The starting design is a 113-residue nanobody that sits across helices and loops of its target, a PTS EIIA type-2 domain-containing protein from Succinivibrionaceae. All structures and mutational effects described here are computed, not measured by experiment.

Target sequence: MKILPKTLILSPLFCFSKKRLFEEIAETASQELSIPQEKLIKSLDNREKLGSTILFDGIALPHAAINSEENKSCAILSILNKPISFNSIDATPQHIDIAFAFFISKDQKYSDVEMMLKKLSQILSSSDLLNAMRLARNEINKLNQIINKIDDMLSKEDPKPDTEEQGIDEKSIEE

Starting nanobody: EVQLVESGGGVVQPGGSLRLSCVASRISVSEISLAWYRQTPGNQRDWLATIKSSGTITYADSVKGRFTVSRDNAKNTVYLQMNSLRPEDTALYYCRDTLLLYWGQGTLVTVSS

This is the structural model for those sequences.
Amino acid sequence: MKILPKTLILSPLFCFSKKRLFEEIAETASQELSIPQEKLIKSLDNREKLGSTILFDGIALPHAAINSEENKSCAILSILNKPISFNSIDATPQHIDIAFAFFISKDQKYSDVEMMLKKLSQILSSSDLLNAMRLARNEINKLNQIINKIDDMLSKEDPKPDTEEQGIDEKSIEE
Amino acid sequence: EVQLVESGGGVVQPGGSLRLSCVASRISVSEISLAWYRQTPGNQRDWLATIKSSGTITYADSVKGRFTVSRDNAKNTVYLQMNSLRPEDTALYYCRDTLLLYWGQGTLVTVSS
């Protein structure tokens, strides 16, 4: 993995609430990071209190900065068996069936984390990868291949739309 | 620091139209997924529509067919065109990138006879 941290998979995940989802995500990350589960849940909740991490198309990107030994970070890709209400303090709930959570070492620059999440949003916006994940819910090897594809795309320059060159966006300054 | 600023609110009669603007600075509207919300007093903010960086747009059922989102990359602006306005559309309207930590001040729309 060049850009993504070590990514663990919870698929299919059977849970029925955001609280239970965060408990499952944090339990898996706790084993990987050697950080108590309750501390990881609190970190996710504290980030969510600033604003919902719902993206679009039934995916959320829960994330938190953590204090980990040796700058260890991880991601947890959760693909739910059934959509859940993703409760938010600042907006009415929307439904999700995919959570791509990130626990990032505090030694990493926040601007680098923001850039990675921004590029991930662009990749997911312009591709069928979310639907591919849903179709592969029971297929761990395919999910790992999709994760590797995302990592490769994150390591590249900006992706292009379906049609080659959208003349408007790449026109020179004289316009 | 990234900012999204809402404007274009006002007072309009039922059946009227308004166009709201969401102007971005220090980030390109073509590189984010941007959502419109509205809020009435005492309630949480309701999601209305999302435009993805790809340009794909989704709408809440409550506004589908009456509200239209568009994007002008040259002006770094996303618009919400609101048609056939009803008194229940009276609210404070916000735009938001899902990865930003803050809400703006919003722009007030009042629909009254």

Numbering is sequential along each chain and follows no antibody scheme. On the target's helical surface, CDR1 residue E31 forms a salt bridge with K118, CDR2 residues S53 and S54 hydrogen-bond to S125, and CDR3 residue L99 rests against L117. Binder S33, K52 and T98 meet the target's L55–D57 loop, while framework residues Y37, Q44–W47 and W103 engage target S88–Q94. Each variant is compared with the baseline, the best design so far.

## Variant 1: S33H and S54N

Pairing S33H in CDR1 with S54N in CDR2 is predicted to be deleterious. In the baseline, S33 lies against target F56, and S54 hydrogen-bonds to both the side chain and backbone of target S125. Asparagine may fit that network poorly, but the variant has no reliable pose, and the two effects cannot be separated.

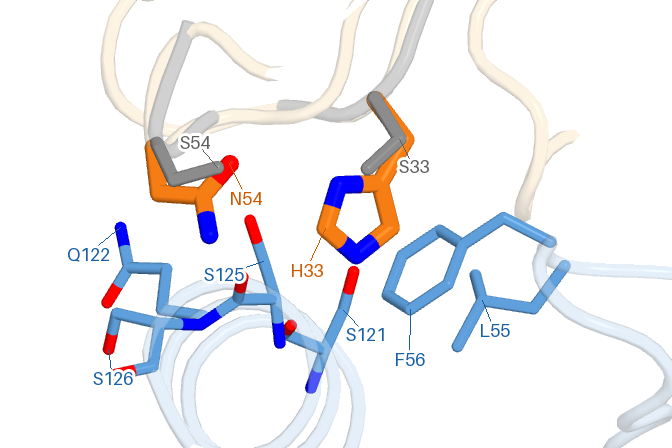
S33H and S54N on the baseline pose, with old side chains gray, new ones orange, and target L55, F56, S121 and S125 blue. In every panel, a dashed line is a polar contact in that particular model; a bond that most other predictions lack is treated as absent in the text.

## Variant 2: S33H and L100F

S33H together with L100F in CDR3 is predicted to diminish binding. One ring replaces the serine beside target F56, and the other replaces a leucine with no consistent partner. Neither can be placed with confidence, so the contacts offer no explanation.

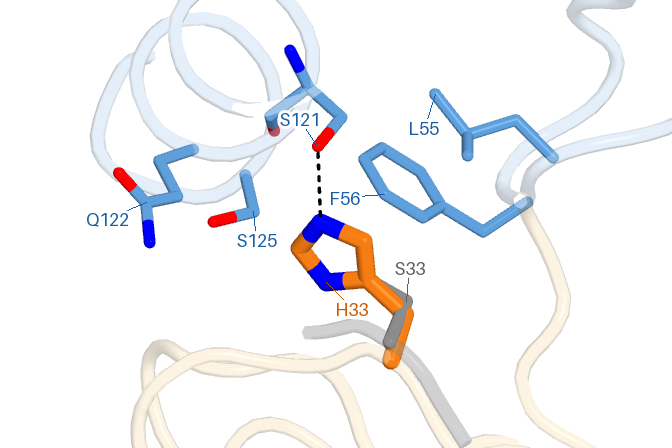
S33H beside target L55, F56, S121 and S125.

## Variant 3: K52N and L100A

The predicted effect of K52N in CDR2 with L100A is deleterious. Binder K52 lies along target F56 and S125 and pairs with D57. The new geometry is uncertain, but a short, neutral asparagine cannot keep that salt bridge, which is a plausible cost.

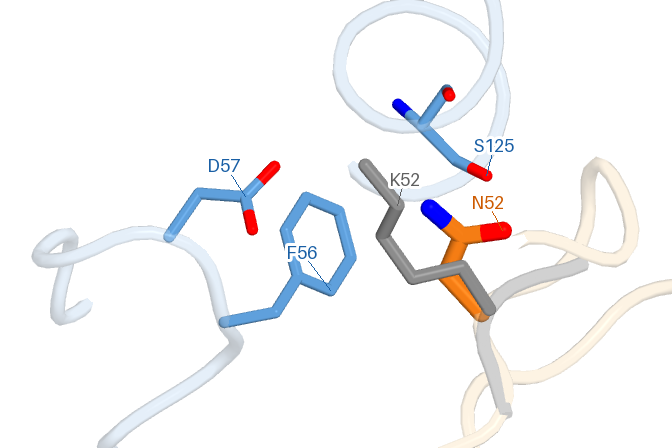
K52N overlaid on the baseline pose, with target F56, D57 and S125.

## Variant 4: I27L, S33H and L100F

Combining I27L in CDR1 with S33H and L100F is predicted to diminish binding. I27 only grazes target K118, and leucine keeps its hydrophobic character while moving the branch point. This does not rescue the other two mutations, and no clear binding mode emerges.

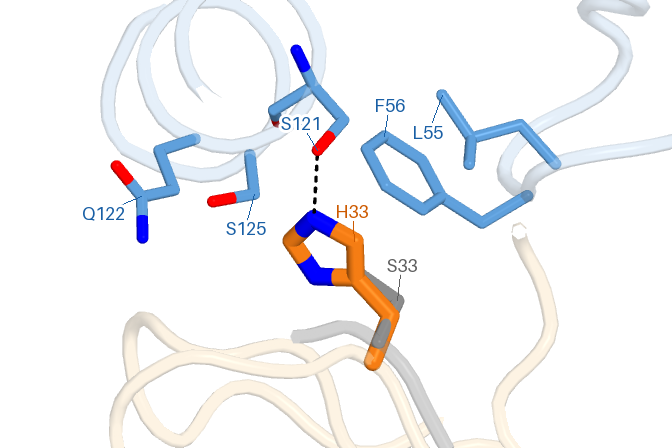
S33H with target F56, S121, Q122 and S125.

## Variant 5: L100F

On its own, L100F is predicted to be deleterious. L100 has no persistent target contact to lose, and the variant's placement is too uncertain to reveal a cause. The result shows only that the starting sequence does not profit from phenylalanine here.

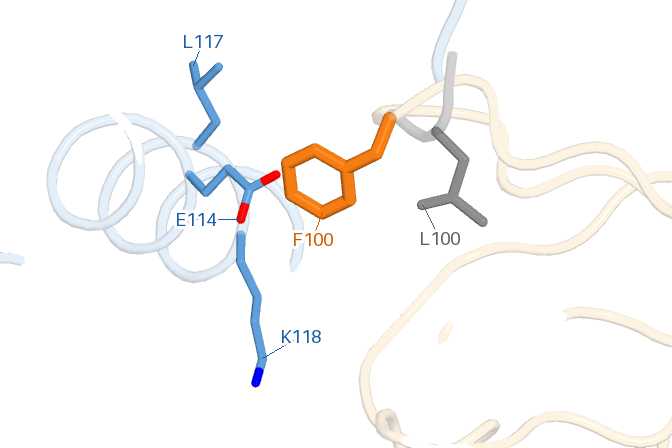
L100F near target E114, L117 and K118.

## Variant 6: L99Y

The CDR3 mutation L99Y is predicted to diminish binding. Binder L99 makes a hydrophobic contact with L117 on the target helix. Tyrosine is longer, flatter and polar at its tip, so it may match this aliphatic surface less well, although no dependable pose confirms this.

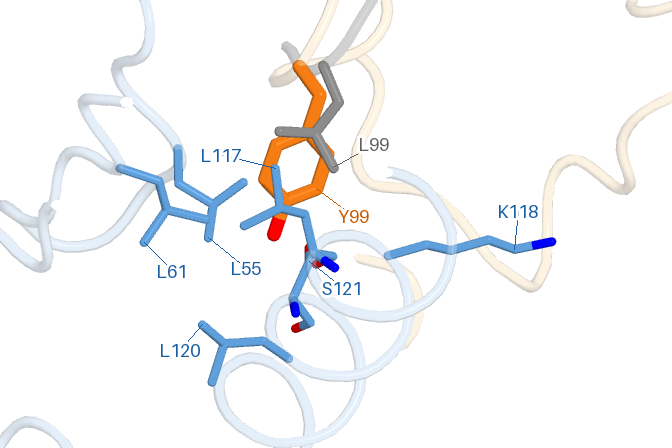
L99Y on the baseline pose, among target L55, L61, L117 and S121.

## Variant 7: S53D

In CDR2, S53D is predicted to be deleterious. The serine hydrogen-bonds to target S125 through both its backbone and its hydroxyl. The variant's contacts are unresolved, but aspartate's side chain cannot donate a hydrogen bond, and its charge may be costly to bury against the helix.

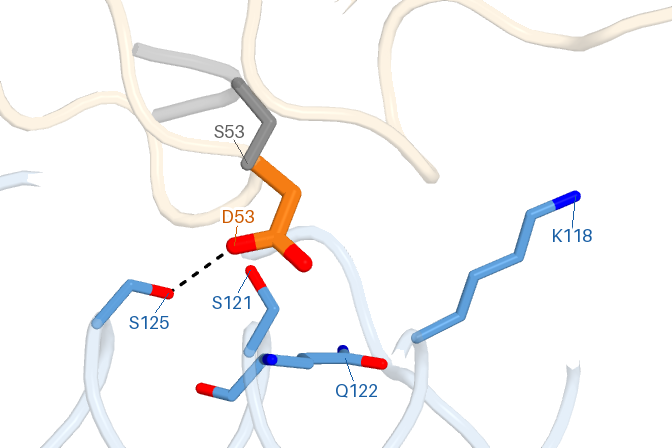
S53D beside target K118, S121, Q122 and S125.

## Variant 8: S33A and S54W

With S33A and S54W, predicted binding diminishes. Alanine removes a hydroxyl beside target F56, while tryptophan replaces a small hydrogen-bonding residue at target S125 and S126. Crowding at the helix is one possible cause, though the complex is poorly defined and neither mutation is isolated.

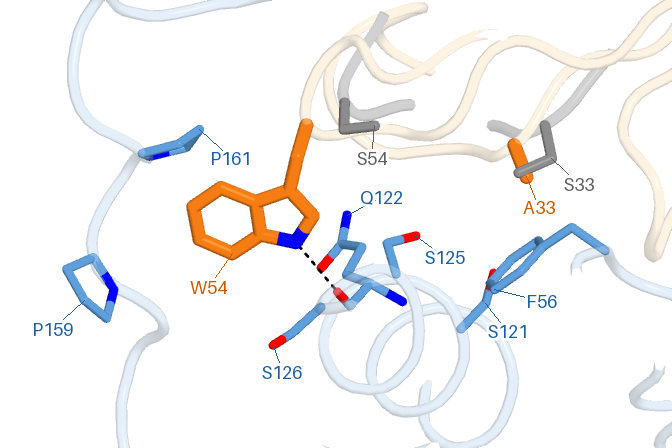
S54W and S33A with target F56, S121, S125 and S126.

## Variant 9: S53L and L99E

S53L combined with L99E is predicted to be deleterious, leaving the starting design as the baseline. The first removes a hydroxyl that bonds to target S125, and the second puts a charge where leucine meets target L117. No trustworthy pose results, and either polarity mismatch could be responsible.

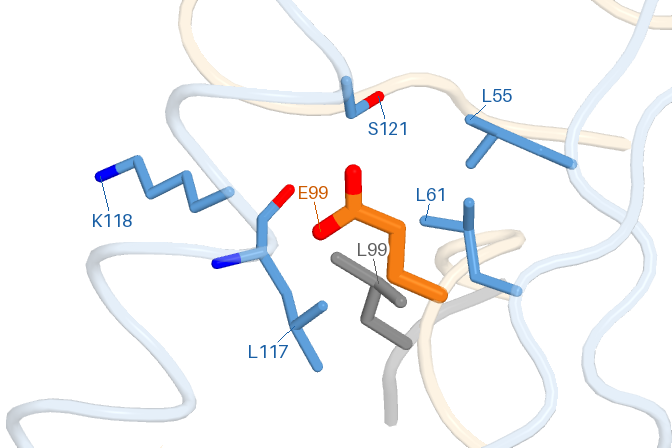
L99E on the baseline pose, with target L55, L61, L117 and K118.

## Variant 10: T58N, R96K and L100F

T58N in CDR2, with R96K and L100F in CDR3, is predicted to boost binding. The nanobody shifts, and F100 now lies against target E114. N58 brushes target D57 and E170, where threonine had no lasting contact. K96 keeps only the faint contact with target D90, whereas arginine also grazed G51 and S52. Binder Q44 loses its hydrogen bond to the backbone of target I89.

Because L100F alone is unfavorable, the gain appears to need at least one of its companions. All three mutations enter the baseline.

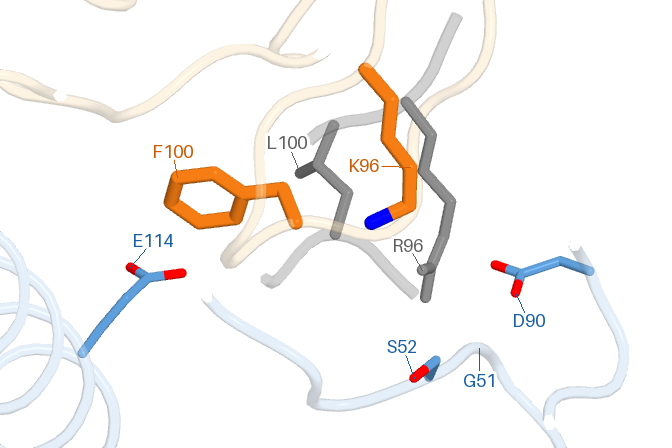
R96K and L100F with target G51, S52, D90 and E114.

## Variant 11: S33N, S54D and T98R

Together, S33N, S54D and T98R are predicted to be strongly deleterious. The original residues meet target F56, S125 and L55, respectively, and their replacements cannot be located reliably. A long, charged arginine in CDR3 seems ill suited to the target's nonpolar L55, and aspartate may disturb the bonds to S125, but their shares are unknown.

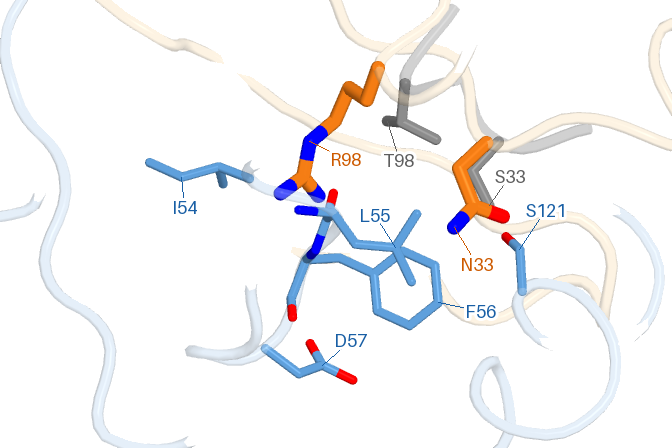
T98R and S33N on the baseline pose, near target L55, F56, D57 and S121.

## Variant 12: S33H and L101G

S33H with the CDR3 mutation L101G is predicted to be beneficial, and both are carried forward. H33 keeps the contact with target F56 and also reaches S121 with a hydrogen bond, bridging loop and helix. G101 gives up the leucine's contacts with target R47, L50 and G51.

As the pose shifts, binder K96 gains a salt bridge to target D90, T98 bonds to the backbone of target L55, and L99 meets target S121. Since earlier variants containing S33H are unfavorable, histidine's value probably depends on context. Glycine may let CDR3 settle differently, but neither mutation is tested alone.

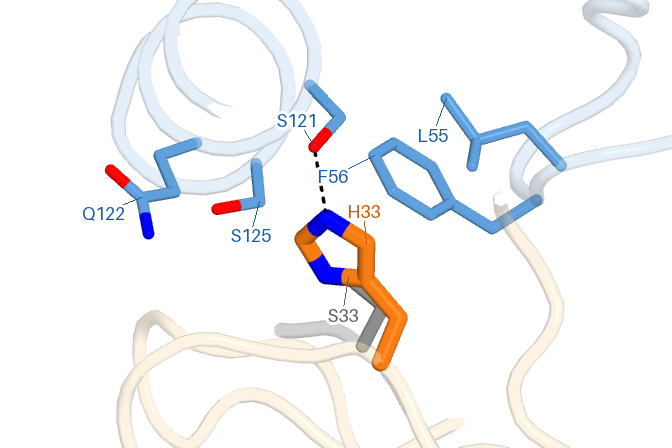
S33H among target L55, F56, S121, Q122 and S125.

## Variant 13: H33N, K52L and K96R

The combination of H33N, K52L and K96R is predicted to diminish binding sharply. Asparagine lacks the ring that spans target F56 and S121, leucine cannot pair with target D57, and arginine reshapes the charge offered to target D90. With no settled pose, any of these could contribute.

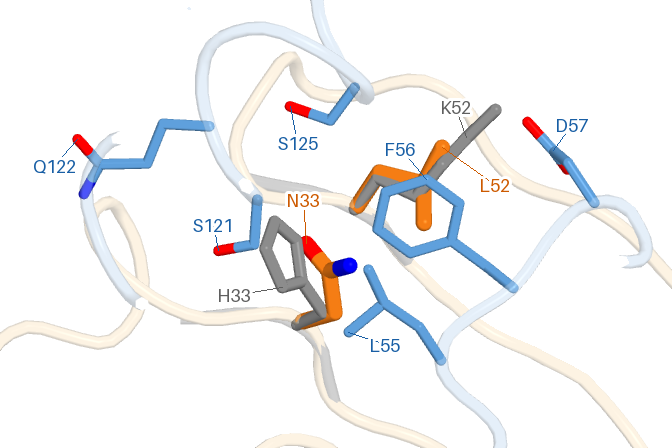
H33N and K52L on the baseline pose, with target F56, D57, S121 and S125.

## Variant 14: N58Y and F100Y

Introducing N58Y and F100Y is predicted to be highly deleterious. In the baseline, N58 only skims target D57, while F100 rests on target E114 and L117. Extra bulk at 58 or a partly buried hydroxyl at 100 might interfere, but the modelled complex is too uncertain to tell.

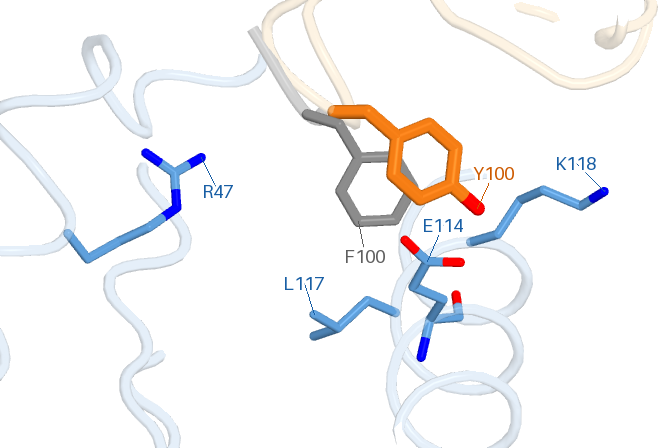
F100Y on the baseline pose, near target R47, E114, L117 and K118.

## Variant 15: L99G and F100E

L99G with F100E is predicted to diminish binding greatly. L99 now nestles among target L55, L117, K118 and S121, and glycine removes that side chain entirely. Glutamate at 100 would bring a like charge toward target E114. Lost packing and repulsion are both plausible, though the variant yields no credible pose.

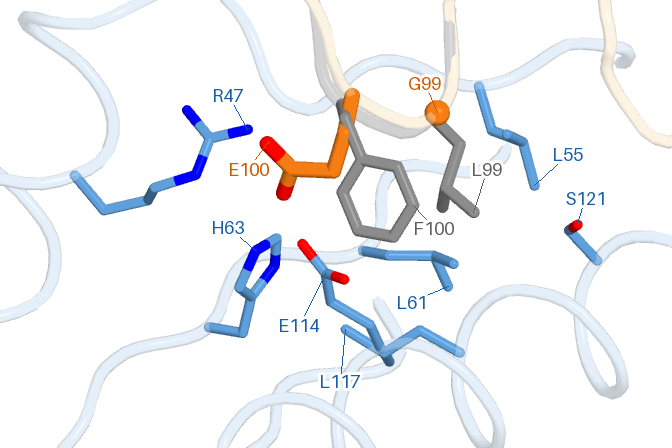
L99G and F100E on the baseline pose, with target L55, E114, L117 and S121.

## Variant 16: T98V

The single mutation T98V is predicted to boost binding and joins the baseline. Valine has nearly the shape of threonine, with a methyl in place of the hydroxyl. The pose adjusts, and the residue stays against target L55 while losing its hydrogen bond to that backbone. A more hydrophobic contact may outweigh the bond, since burying a hydroxyl means stripping it of water.

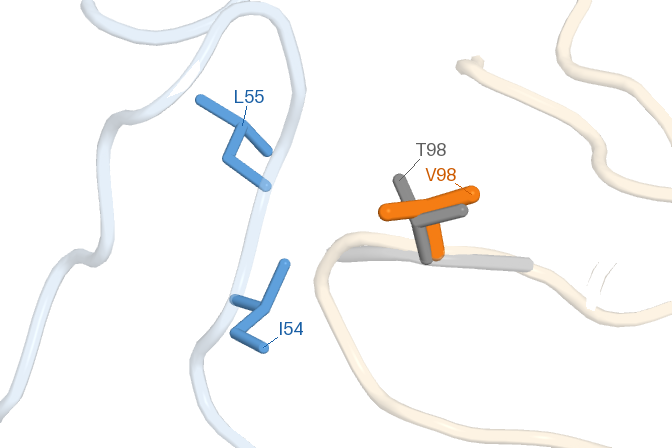
T98V beside target I54 and L55, with the previous binder laid onto the new pose.

## Variant 17: R26G and N58Y

For R26G in CDR1 with N58Y, the predicted effect is strongly deleterious. R26 has no regular target partner and N58 hardly reaches target D57, so lost contacts do not explain why the pose becomes uncertain. Both variants containing N58Y fare badly, which casts suspicion on tyrosine without isolating it.

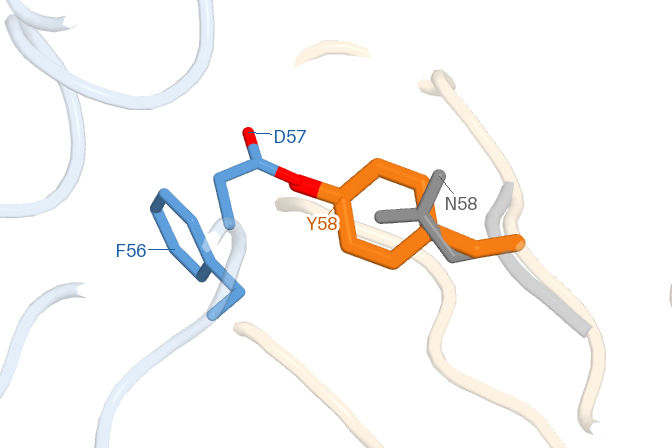
N58Y on the baseline pose, beside target F56 and D57.

## Variant 18: S28T and H33N

Within CDR1, S28T and H33N are predicted to diminish binding markedly. S28 makes no sustained target contact, whereas H33 touches target F56 and hydrogen-bonds to the side chain and backbone of target S121. Loss of the histidine is the likelier cause, although the new arrangement is undefined and S28T could alter the loop.

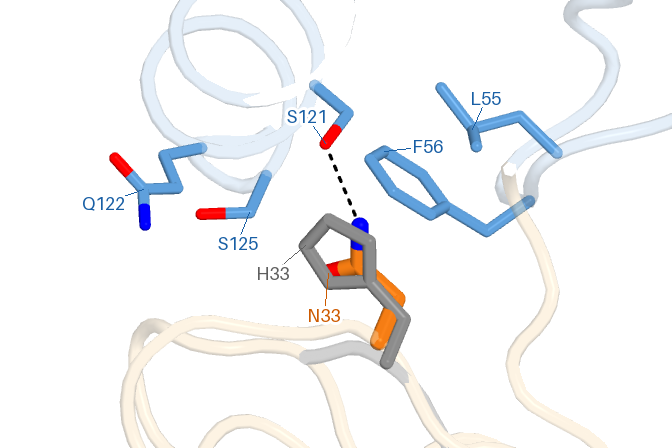
H33N with target L55, F56, S121 and S125.

## What the target favors

The best design is variant 16, which carries S33H, T58N, R96K, T98V, L100F and L101G. Together these mutations are predicted to be strongly beneficial relative to the start, and the interface is modelled with confidence.

Final nanobody: EVQLVESGGGVVQPGGSLRLSCVASRISVSEIHLAWYRQTPGNQRDWLATIKSSGTINYADSVKGRFTVSRDNAKNTVYLQMNSLRPEDTALYYCKDVLFGYWGQGTLVTVSS

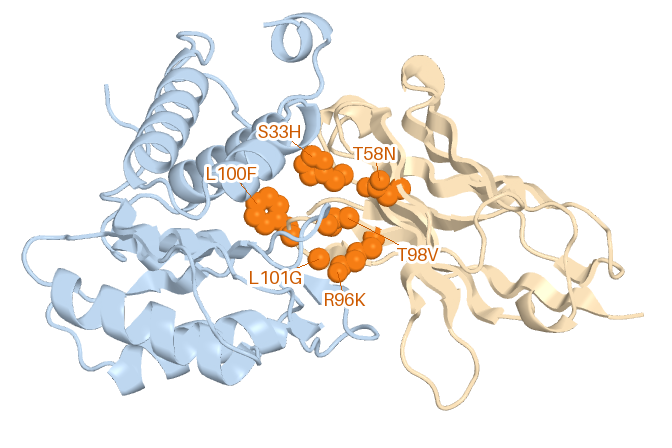
The final complex, with the target pale blue, the binder pale orange and side chains that differ from the start as orange spheres.

The predictions favor a hydrophobic CDR3, with V98 on target L55, L99 between target L55 and the helix around L117, and F100 against target E114. Around it they favor specific polar partners: a histidine at 33 spanning target F56 and S121, small hydroxyl side chains at 53 and 54 for target S125, and salt bridges from binder E31, K52 and K96 to target K118, D57 and D90, respectively. Framework residues Y37, Q44–W47 and W103 hold the target's S88–Q94 segment, though no mutation tests them.

The predictions disfavor tyrosine at 99 and aspartate at 53. On the weaker evidence of combined mutations, they also disfavor charge at 98–100, glycine at 99, larger residues at 53 and 54, asparagine at 33, tyrosine at 58 and loss of K52. H33 and F100 are favored only in combination, so they are best kept with the mutations that accompany their gains: N58, K96 and G101.